# A nanobody against an actinomycete anti-sigma factor antagonist

The binder covers a surface of this anti-sigma factor antagonist that runs from a helix bearing leucines, histidines and arginines to a largely hydrophobic patch of strand, loop and C-terminal helix. All structures and binding effects here come from computation, and none has been measured.

Target sequence: MRIERSTRGTVLVVALRGELDGAVASEVHDELDGLVAGGGGGVALDLGGMTYVSSAGLRFLLLVHHHARRRGVRLALAGVRPDVHEVMAATGFIDAFVVADSVDDAVEALVR

Starting nanobody: QVQLQESGGGLVQAGGSLRLSCAASGSLRGLVFMGWYRQAPGKEREFVATIFSVGTTFYADSVKGRFTISRDNAKNTVYLQMNSLKPEDTAVYYCAVELKESGRYAWPIEYWGQGTQVTVSS

Structure prediction before any mutation:
Amino acid sequence: MRIERSTRGTVLVVALRGELDGAVASEVHDELDGLVAGGGGGVALDLGGMTYVSSAGLRFLLLVHHHARRRGVRLALAGVRPDVHEVMAATGFIDAFVVADSVDDAVEALVR
Amino acid sequence: QVQLQESGGGLVQAGGSLRLSCAASGSLRGLVFMGWYRQAPGKEREFVATIFSVGTTFYADSVKGRFTISRDNAKNTVYLQMNSLKPEDTAVYYCAVELKESGRYAWPIEYWGQGTQVTVSS
Repeated sequence: MRIERSTRGTVLVVALRGELDGAVASEVHDELDGLVAGGGGGVALDLGGMTYVSSAGLRFLLLVHHHARRRGVRLALAGVRPDVHEVMAATGFIDAFVVADSVDDAVEALVR
Repeated sequence: QVQLQESGGGLVQAGGSLRLSCAASGSLRGLVFMGWYRQAPGKEREFVATIFSVGTTFYADSVKGRFTISRDNAKNTVYLQMNSLKPEDTAVYYCAVELKESGRYAWPIEYWGQGTQVTVSS
């Protein structure tokens, strides 16, 4: 799992590349949570490169969501692959998020 | 508008149990989840547990295996069963709900209760 960051205006773009499982989630937890907390203009979480998510990975993403909400940071997901989206939809997880087809769409939603 | 009222807090010895309740009034249209957070003196409010409208549950690591969240849809009430309580669980416990209207870019809205004190003595 790699985390890559960039900016689009006031929006922080954070890309997750690879598989998000329990072991990986614990390794990157502080980095991703710290990045989300610092996203003053909102955070677009680019999931286009996330090829797999476990139930532990979903719990981690939910924790990030809760931390962002407590700090008043808007978080949007972008580019969720169809098979990952299916898992997220089946658990009800997808309903907690604004989900965009692309990073561009996510950034546009965040700045509105 | 949604209003939330917590109850069931109190003083209990370590190893004991409590059951918190949170009754919601108002419209729950677009309910994503109901959940519990807690805040100890001098600390930030932290996540405890959520239950999604479809029934999926999530817990913080510090309470997993000891706490159980459940919901009575007929009463619009969410519960937190807290077993094997530790002094570290001492906090004000807050109920929260998150609603999100259908639609691609509808942002979630959250409502909070007033909190109920839980004190666990050693």

Residues are numbered sequentially along each chain, without an antibody numbering scheme. Every mutation is in the binder, and each variant is built on the best design so far.

## CDR3 and the tip of CDR2

The first variant combines K100R, Y105L and W107F in CDR3. Lys100 lies against target Phe97 and Val98, Tyr105 against target Val98, Ala100 and Ala109, and Trp107 against target Arg74, Val98, Ala109 and Leu110. With these in place, the binder is predicted to outperform the start, and all three carry forward. The smaller Leu105 and Phe107 keep the same partners, Arg100 adds a hydrogen bond to the target's Asp95 backbone, and framework Tyr37 and Arg45 reach target Arg70. No single mutation can take the credit.

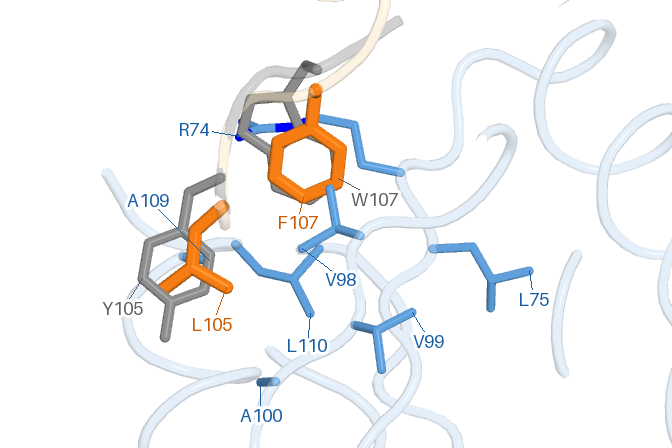
W107F and Y105L near target Arg74, Val98 and Ala109, with old side chains gray, new ones orange and target residues blue. Throughout, dashed lines are the polar contacts of just the one model drawn; a bond that most other predictions lack is treated as absent in the text.

Next come T56N, L105Y and E110Y. Thr56 in CDR2 touches target Thr91 and Phe93, Leu105 covers the target's Val98 patch, and Glu110 forms salt bridges with target Arg69 and Arg70. With these mutations, predicted binding weakens sharply. Tyr105 gains a hydrogen bond to target Asp105, but Asn56 loses its packing and Tyr110 cannot pair with the arginines by charge, plausibly the larger cost.

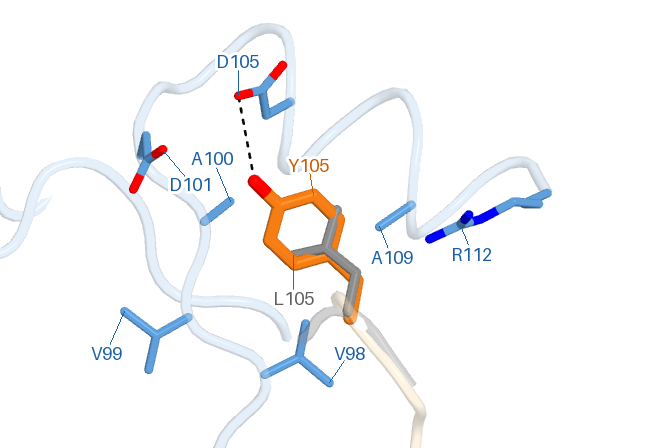
L105Y near target Val98, Ala100, Asp105 and Ala109.

F52D, R104L and A106G span two loops. Phe52 rests on target Leu62, Gly92 and Phe93, Arg104 pairs with target Asp101, and Ala106 grazes target Val98. This variant is predicted to lose much of its affinity, and no reliable bound arrangement emerges. A carboxylate on a hydrophobic surface is one suspect among the three changes.

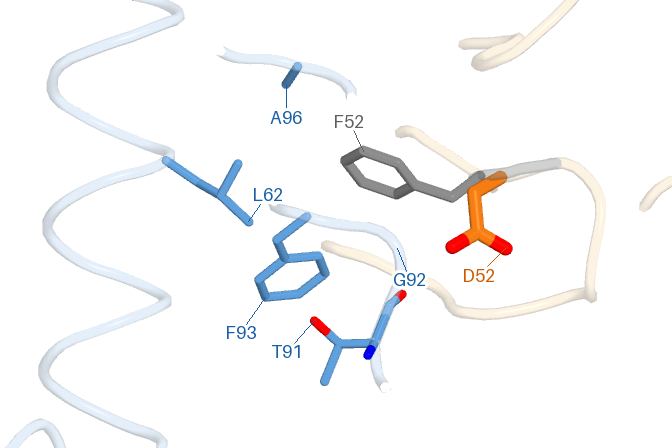
F52D near target Leu62, Gly92 and Phe93, with the variant laid onto the earlier pose.

S53K replaces a CDR2 serine that has no lasting contact with the target. It weakens modelled binding. The lysine finds no partner either, while binder Tyr37 and Glu98 lose their links to target Arg70 and Arg69. The local contacts do not explain this.

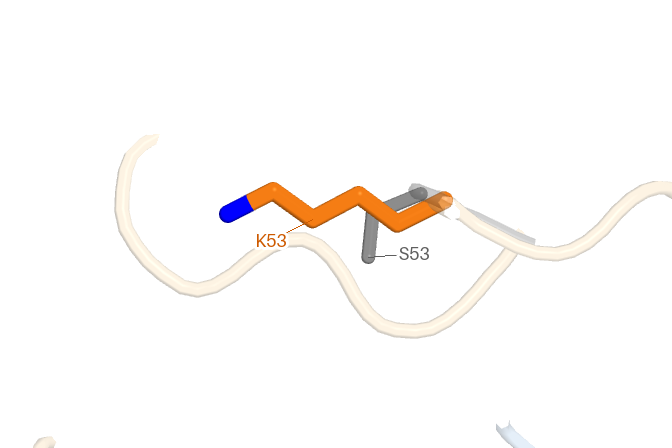
S53K, with no target residue close enough to draw.

T56S, E98D and I109M alter the threonine on target Thr91 and Phe93, the glutamate paired with target Arg69, and an isoleucine that only brushes that arginine. As a result, predicted affinity falls steeply, leaving the binder's placement uncertain. Serine lacks threonine's methyl and aspartate has less reach than glutamate, so either could contribute.

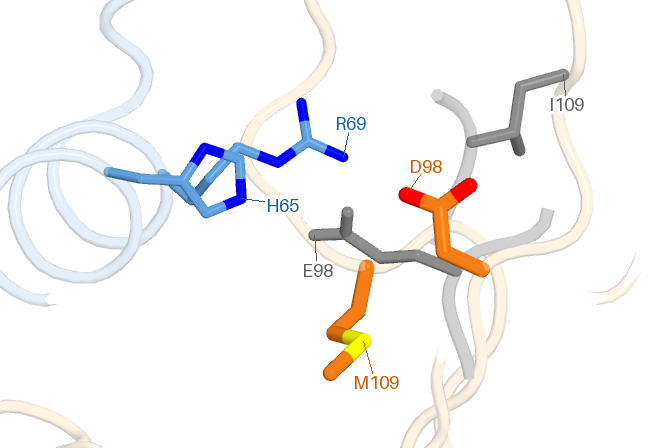
E98D and I109M near target His65 and Arg69, with the variant laid onto the earlier pose.

## The hydrophobic patch and its flanks

F107Y adds a hydroxyl to the ring lying on target Arg74, Val98, Ala109 and Leu110. With it in place, the binder is predicted to underperform the best design so far. Tyr107 hydrogen-bonds to the target's Leu75 backbone but leaves Ala109 and Leu110. The polar bond apparently does not repay the lost packing.

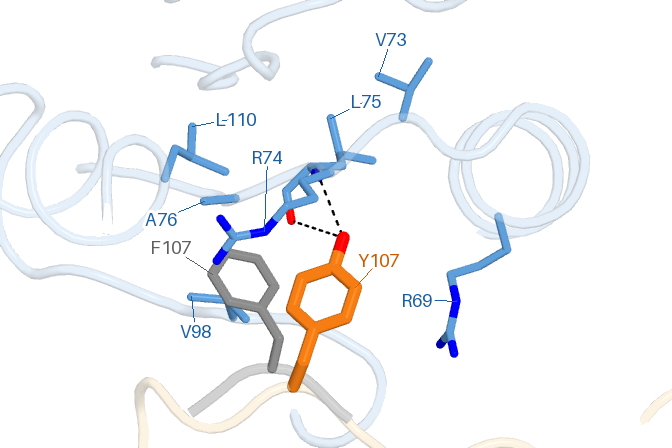
F107Y near target Arg74, Leu75, Val98 and Leu110.

Y59K changes a CDR2 residue whose backbone hydrogen-bonds to target Arg59. With this mutation, computed binding weakens. Lys59 hardly meets the arginine, and the framework loses contacts with target Arg70 and Arg71. Because lysine has the same backbone, the effect is probably indirect, perhaps through like-charge repulsion or lost support for the loop.

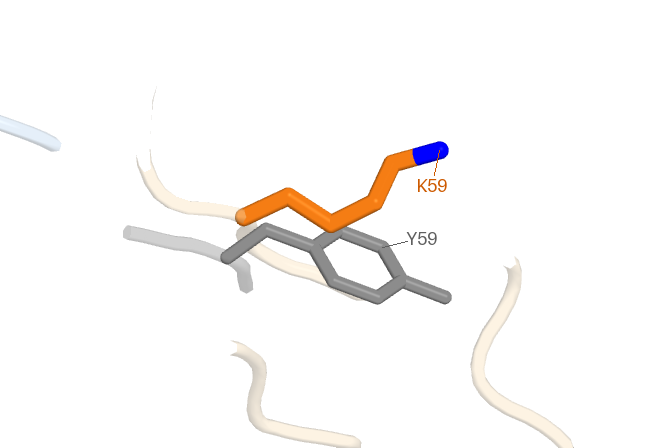
Y59K, with no target residue near enough to be shown.

R100K, L105Y and F107E change the arginine bonded to the backbone of target Asp95 and Phe97, along with both hydrophobic residues on target Val98. The variant is expected to lose a great deal of affinity. Glu107 forms a salt bridge with target Arg74, but Tyr105 keeps only target Ala109, and Lys100 makes no backbone bonds. Uncovering the hydrophobic patch is a likely cause.

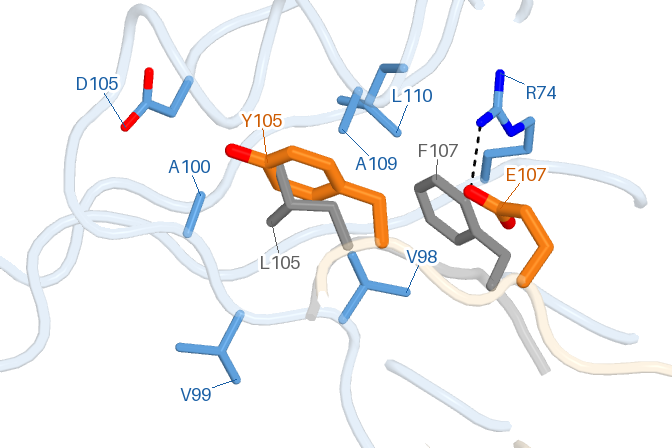
L105Y and F107E near target Arg74, Val98, Ala109 and Leu110.

F33R, E98D and F107M replace the CDR1 ring on target His66, the partner of target Arg69, and the ring on the hydrophobic patch. Together they greatly weaken predicted binding, and the model settles on no clear complex. Losing aromatic surface and adding an arginine near a basic helix could both hurt.

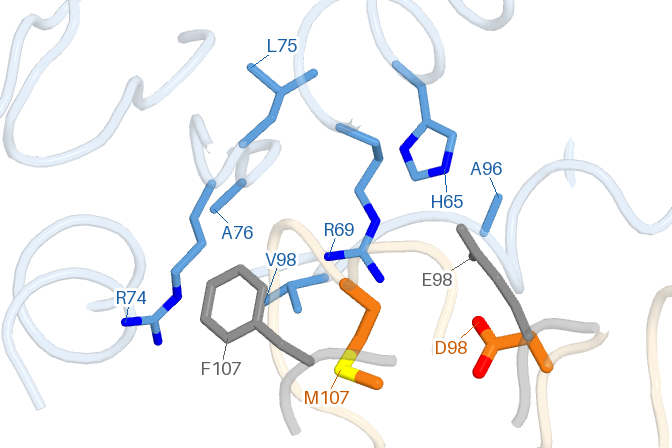
F107M and E98D near target Arg69, Arg74 and Val98, with the variant laid onto the earlier pose.

## The base of CDR3

P108W replaces a proline whose backbone hydrogen-bonds to target Arg69. As a result, computed affinity drops heavily, and the binder has no dependable position. Proline may hold CDR3 in shape, or tryptophan may simply be too bulky here.

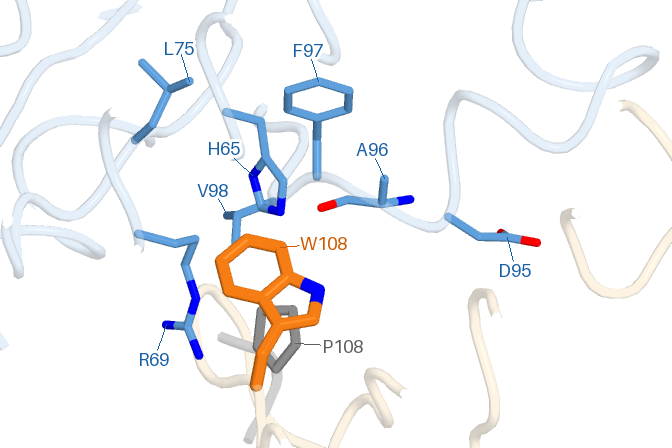
P108W near target His65, Arg69 and Leu75.

E110F changes only the glutamate paired with target Arg69 and Arg70. With it in place, the binder is predicted to fall far short of the best design so far. Phe110 still leans on Arg69, but the salt bridges go, as do the contacts of binder Tyr37 and Arg45 with Arg70. As with Tyr110 earlier, a ring seems a poor substitute for negative charge.

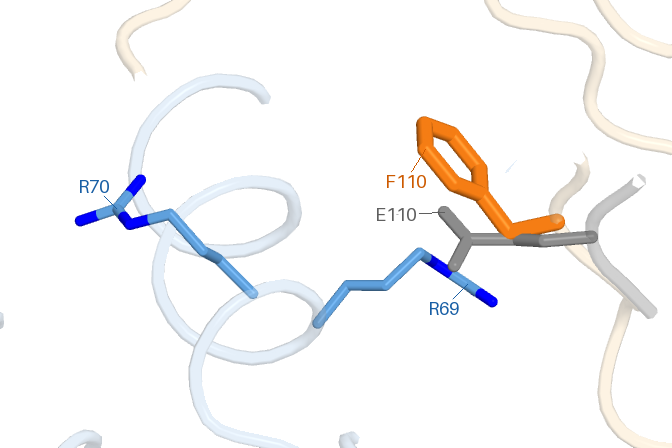
E110F beside target Arg69 and Arg70.

## CDR2, the histidine-bearing helix and the neighbouring loops

T50H enlarges a CDR2 residue that just reaches target His66. With this mutation, modelled binding weakens. His50 packs against target Leu62 and His66, yet binder Tyr37 and Arg45 again release target Arg70. The added bulk may push the framework off the helix.

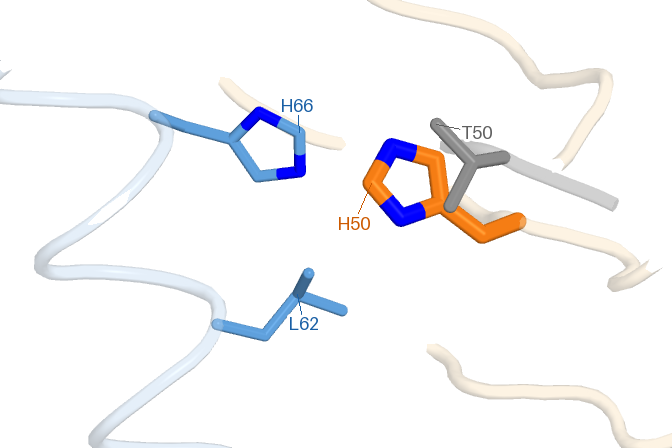
T50H beside target Leu62 and His66.

F52Y adds a hydroxyl to the ring on target Leu62, Gly92 and Phe93. This variant gains predicted affinity and becomes the best design so far. The binder shifts: Tyr52 lies among target Leu62, His65, His66 and Ala96, hydrogen-bonding to His65 and the His66 backbone. Binder Val54 takes over target Gly92 and Phe93, while binder Phe33 and Tyr37 give up their contacts with His66. Tyrosine probably suits this spot because it adds polar bonds while keeping a ring for packing.

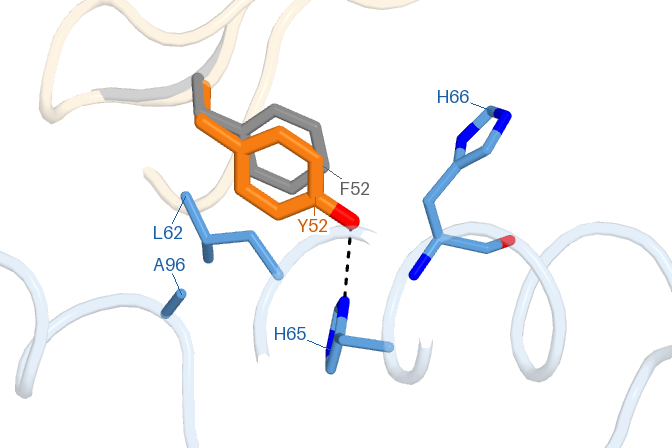
F52Y near target Leu62, His65, His66 and Ala96, with the old binder laid onto the new pose.

R100K, now alone, replaces the arginine bonded to the backbone of target Asp95, Ala96 and Phe97. It leaves predicted binding about unchanged, and arginine is retained. Lysine still reaches Asp95 and Phe97, suggesting that either long, positive donor serves.

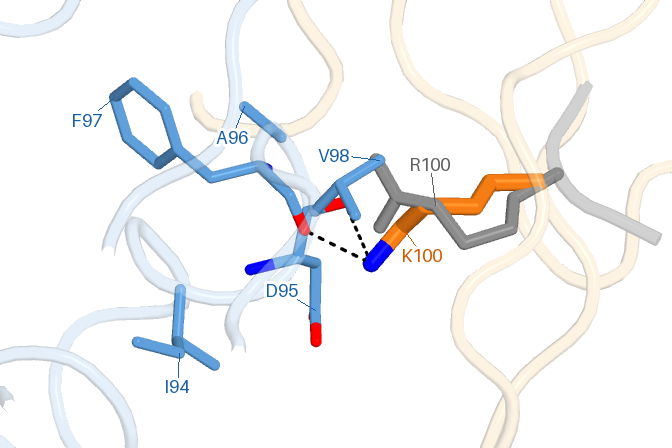
R100K beside target Asp95, Ala96 and Phe97.

V32I, F58I and E98Q alter the valine on target Ala96, the ring on target Leu62, Leu63 and His66, and the glutamate paired with target Arg69. Under these changes, computed affinity holds, and none is carried forward. Ile32 keeps Ala96, Ile58 keeps Leu63 and His66, and Gln98 trades the salt bridge for a hydrogen bond to target His65. Gains and losses may cancel.

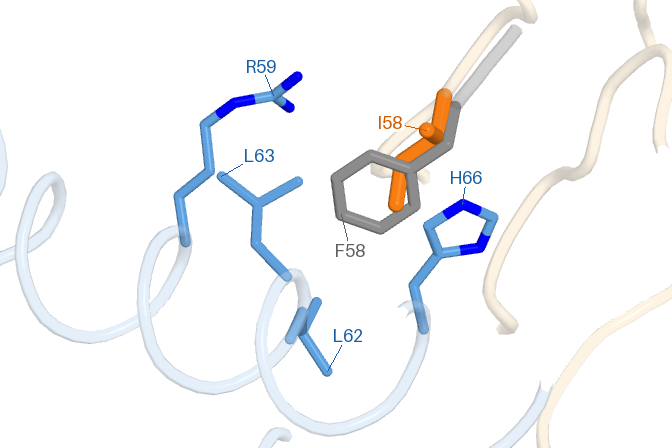
F58I near target Leu62, Leu63 and His66.

Y52R, R100L and F107N replace the tyrosine at the target histidines, the donor to the target's Asp95–Phe97 backbone, and the ring on the hydrophobic patch. With these in place, the binder is predicted to do far worse than the best design so far, with no credible docking. Each mutation discards chemistry its site was using, so blame cannot be assigned.

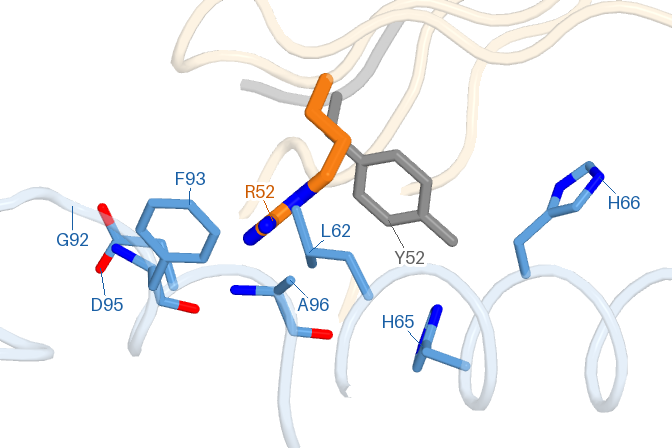
Y52R near target Leu62, His65 and His66, with the variant laid onto the earlier pose.

## The aromatic contacts of CDR3 and CDR2

R104T, F107W and I109T all lie in CDR3. Arg104 and Ile109 now lack steady target contacts, while Phe107 covers target Arg74, Val98, Ala109 and Leu110. With these mutations, predicted binding improves, and all three are kept. Trp107 retains those partners, adds target Leu75 and hydrogen-bonds to the target's Ala109 backbone. Binder Ser102 replaces Arg100 in bonding to target Asp95. The larger ring is an appealing explanation, but the threonines, though neither holds the target, may help shape the loop.

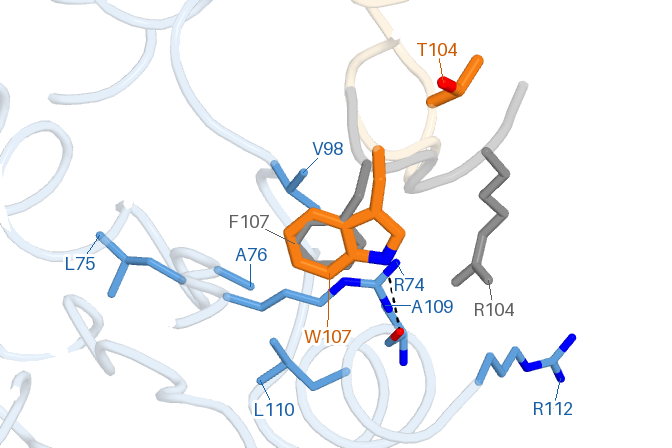
F107W and R104T, with target Arg74, Leu75, Val98, Ala109 and Leu110.

F58L replaces the CDR2 ring on target Leu62, Leu63 and His66. The variant is predicted to lose considerable affinity. Leu58 touches target Arg59 and both leucines but leaves His66, and binder Tyr52 loses its hydrogen bond to target His65. Ile58 kept His66 and was tolerated alongside other mutations, so preserving that contact may matter more than aromaticity.

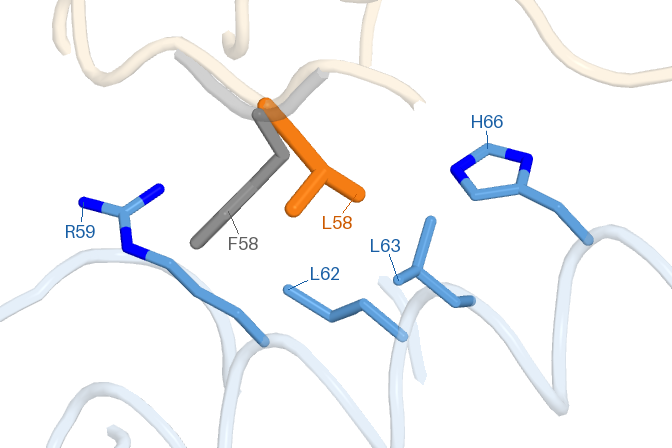
F58L near target Arg59, Leu62, Leu63 and His66, with the old binder laid onto the new pose.

Y52Q replaces the tyrosine that packs against and hydrogen-bonds to target His65 and His66. It severely weakens modelled binding, and no trustworthy complex forms. Glutamine can make hydrogen bonds but lacks the broad ring, which this site appears to need.

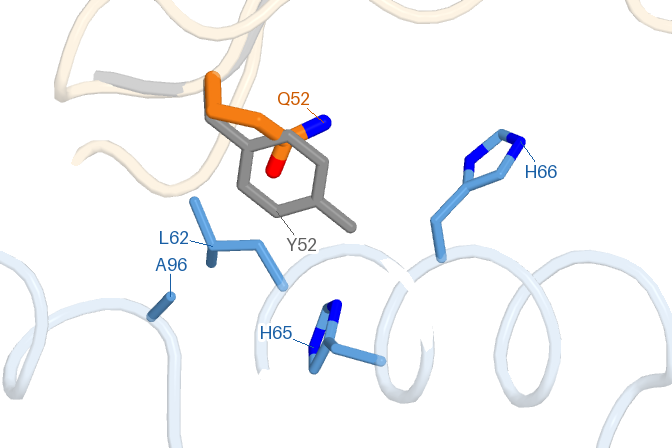
Y52Q near target Leu62, His65, His66 and Ala96, with the variant laid onto the earlier pose.

## What the target wants

The best design overall carries F52Y, K100R, R104T, Y105L and I109T, with position 107 back at its original tryptophan. It is predicted to bind far better than the start, through a confidently modelled interface.

Final sequence: QVQLQESGGGLVQAGGSLRLSCAASGSLRGLVFMGWYRQAPGKEREFVATIYSVGTTFYADSVKGRFTISRDNAKNTVYLQMNSLKPEDTAVYYCAVELRESGTLAWPTEYWGQGTQVTVSS

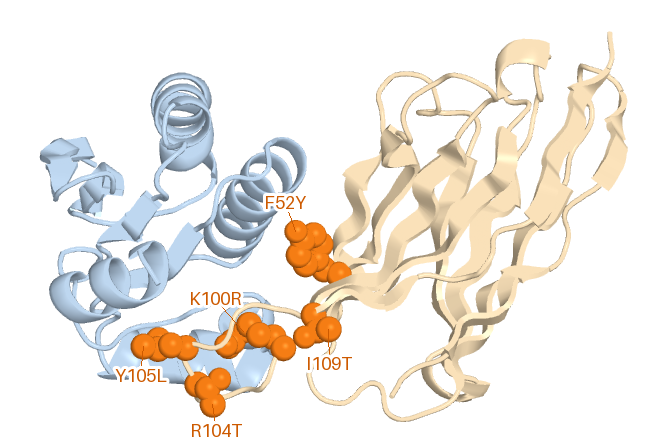
The final complex, with the target pale blue, the binder pale orange and side chains that differ from the start as orange spheres.

At the target's Leu62, Leu63, His65 and His66, the predictions favor tyrosine at binder position 52, for both its ring and its hydroxyl, and a hydrophobic residue at 58 that reaches His66, preferably phenylalanine. On the target's Val98, Ala109 and Leu110 patch, they favor tryptophan or phenylalanine at binder 107, with leucine at 105, although that leucine is never tested alone.

The polar contacts call for arginine or lysine at binder 100, facing the target's Phe97 backbone, and glutamate at binder 110, facing target Arg69. Proline is best kept at binder 108, while the salt bridge from binder Glu98 appears more negotiable.

The predictions argue against ringless polar residues at binder 52 or 107, tyrosine at 107, leucine at 58, aromatics at 108 or 110, histidine at 50, and lysine at 53 or 59. A new contact tends to help only when the packing and charge pairing around it survive.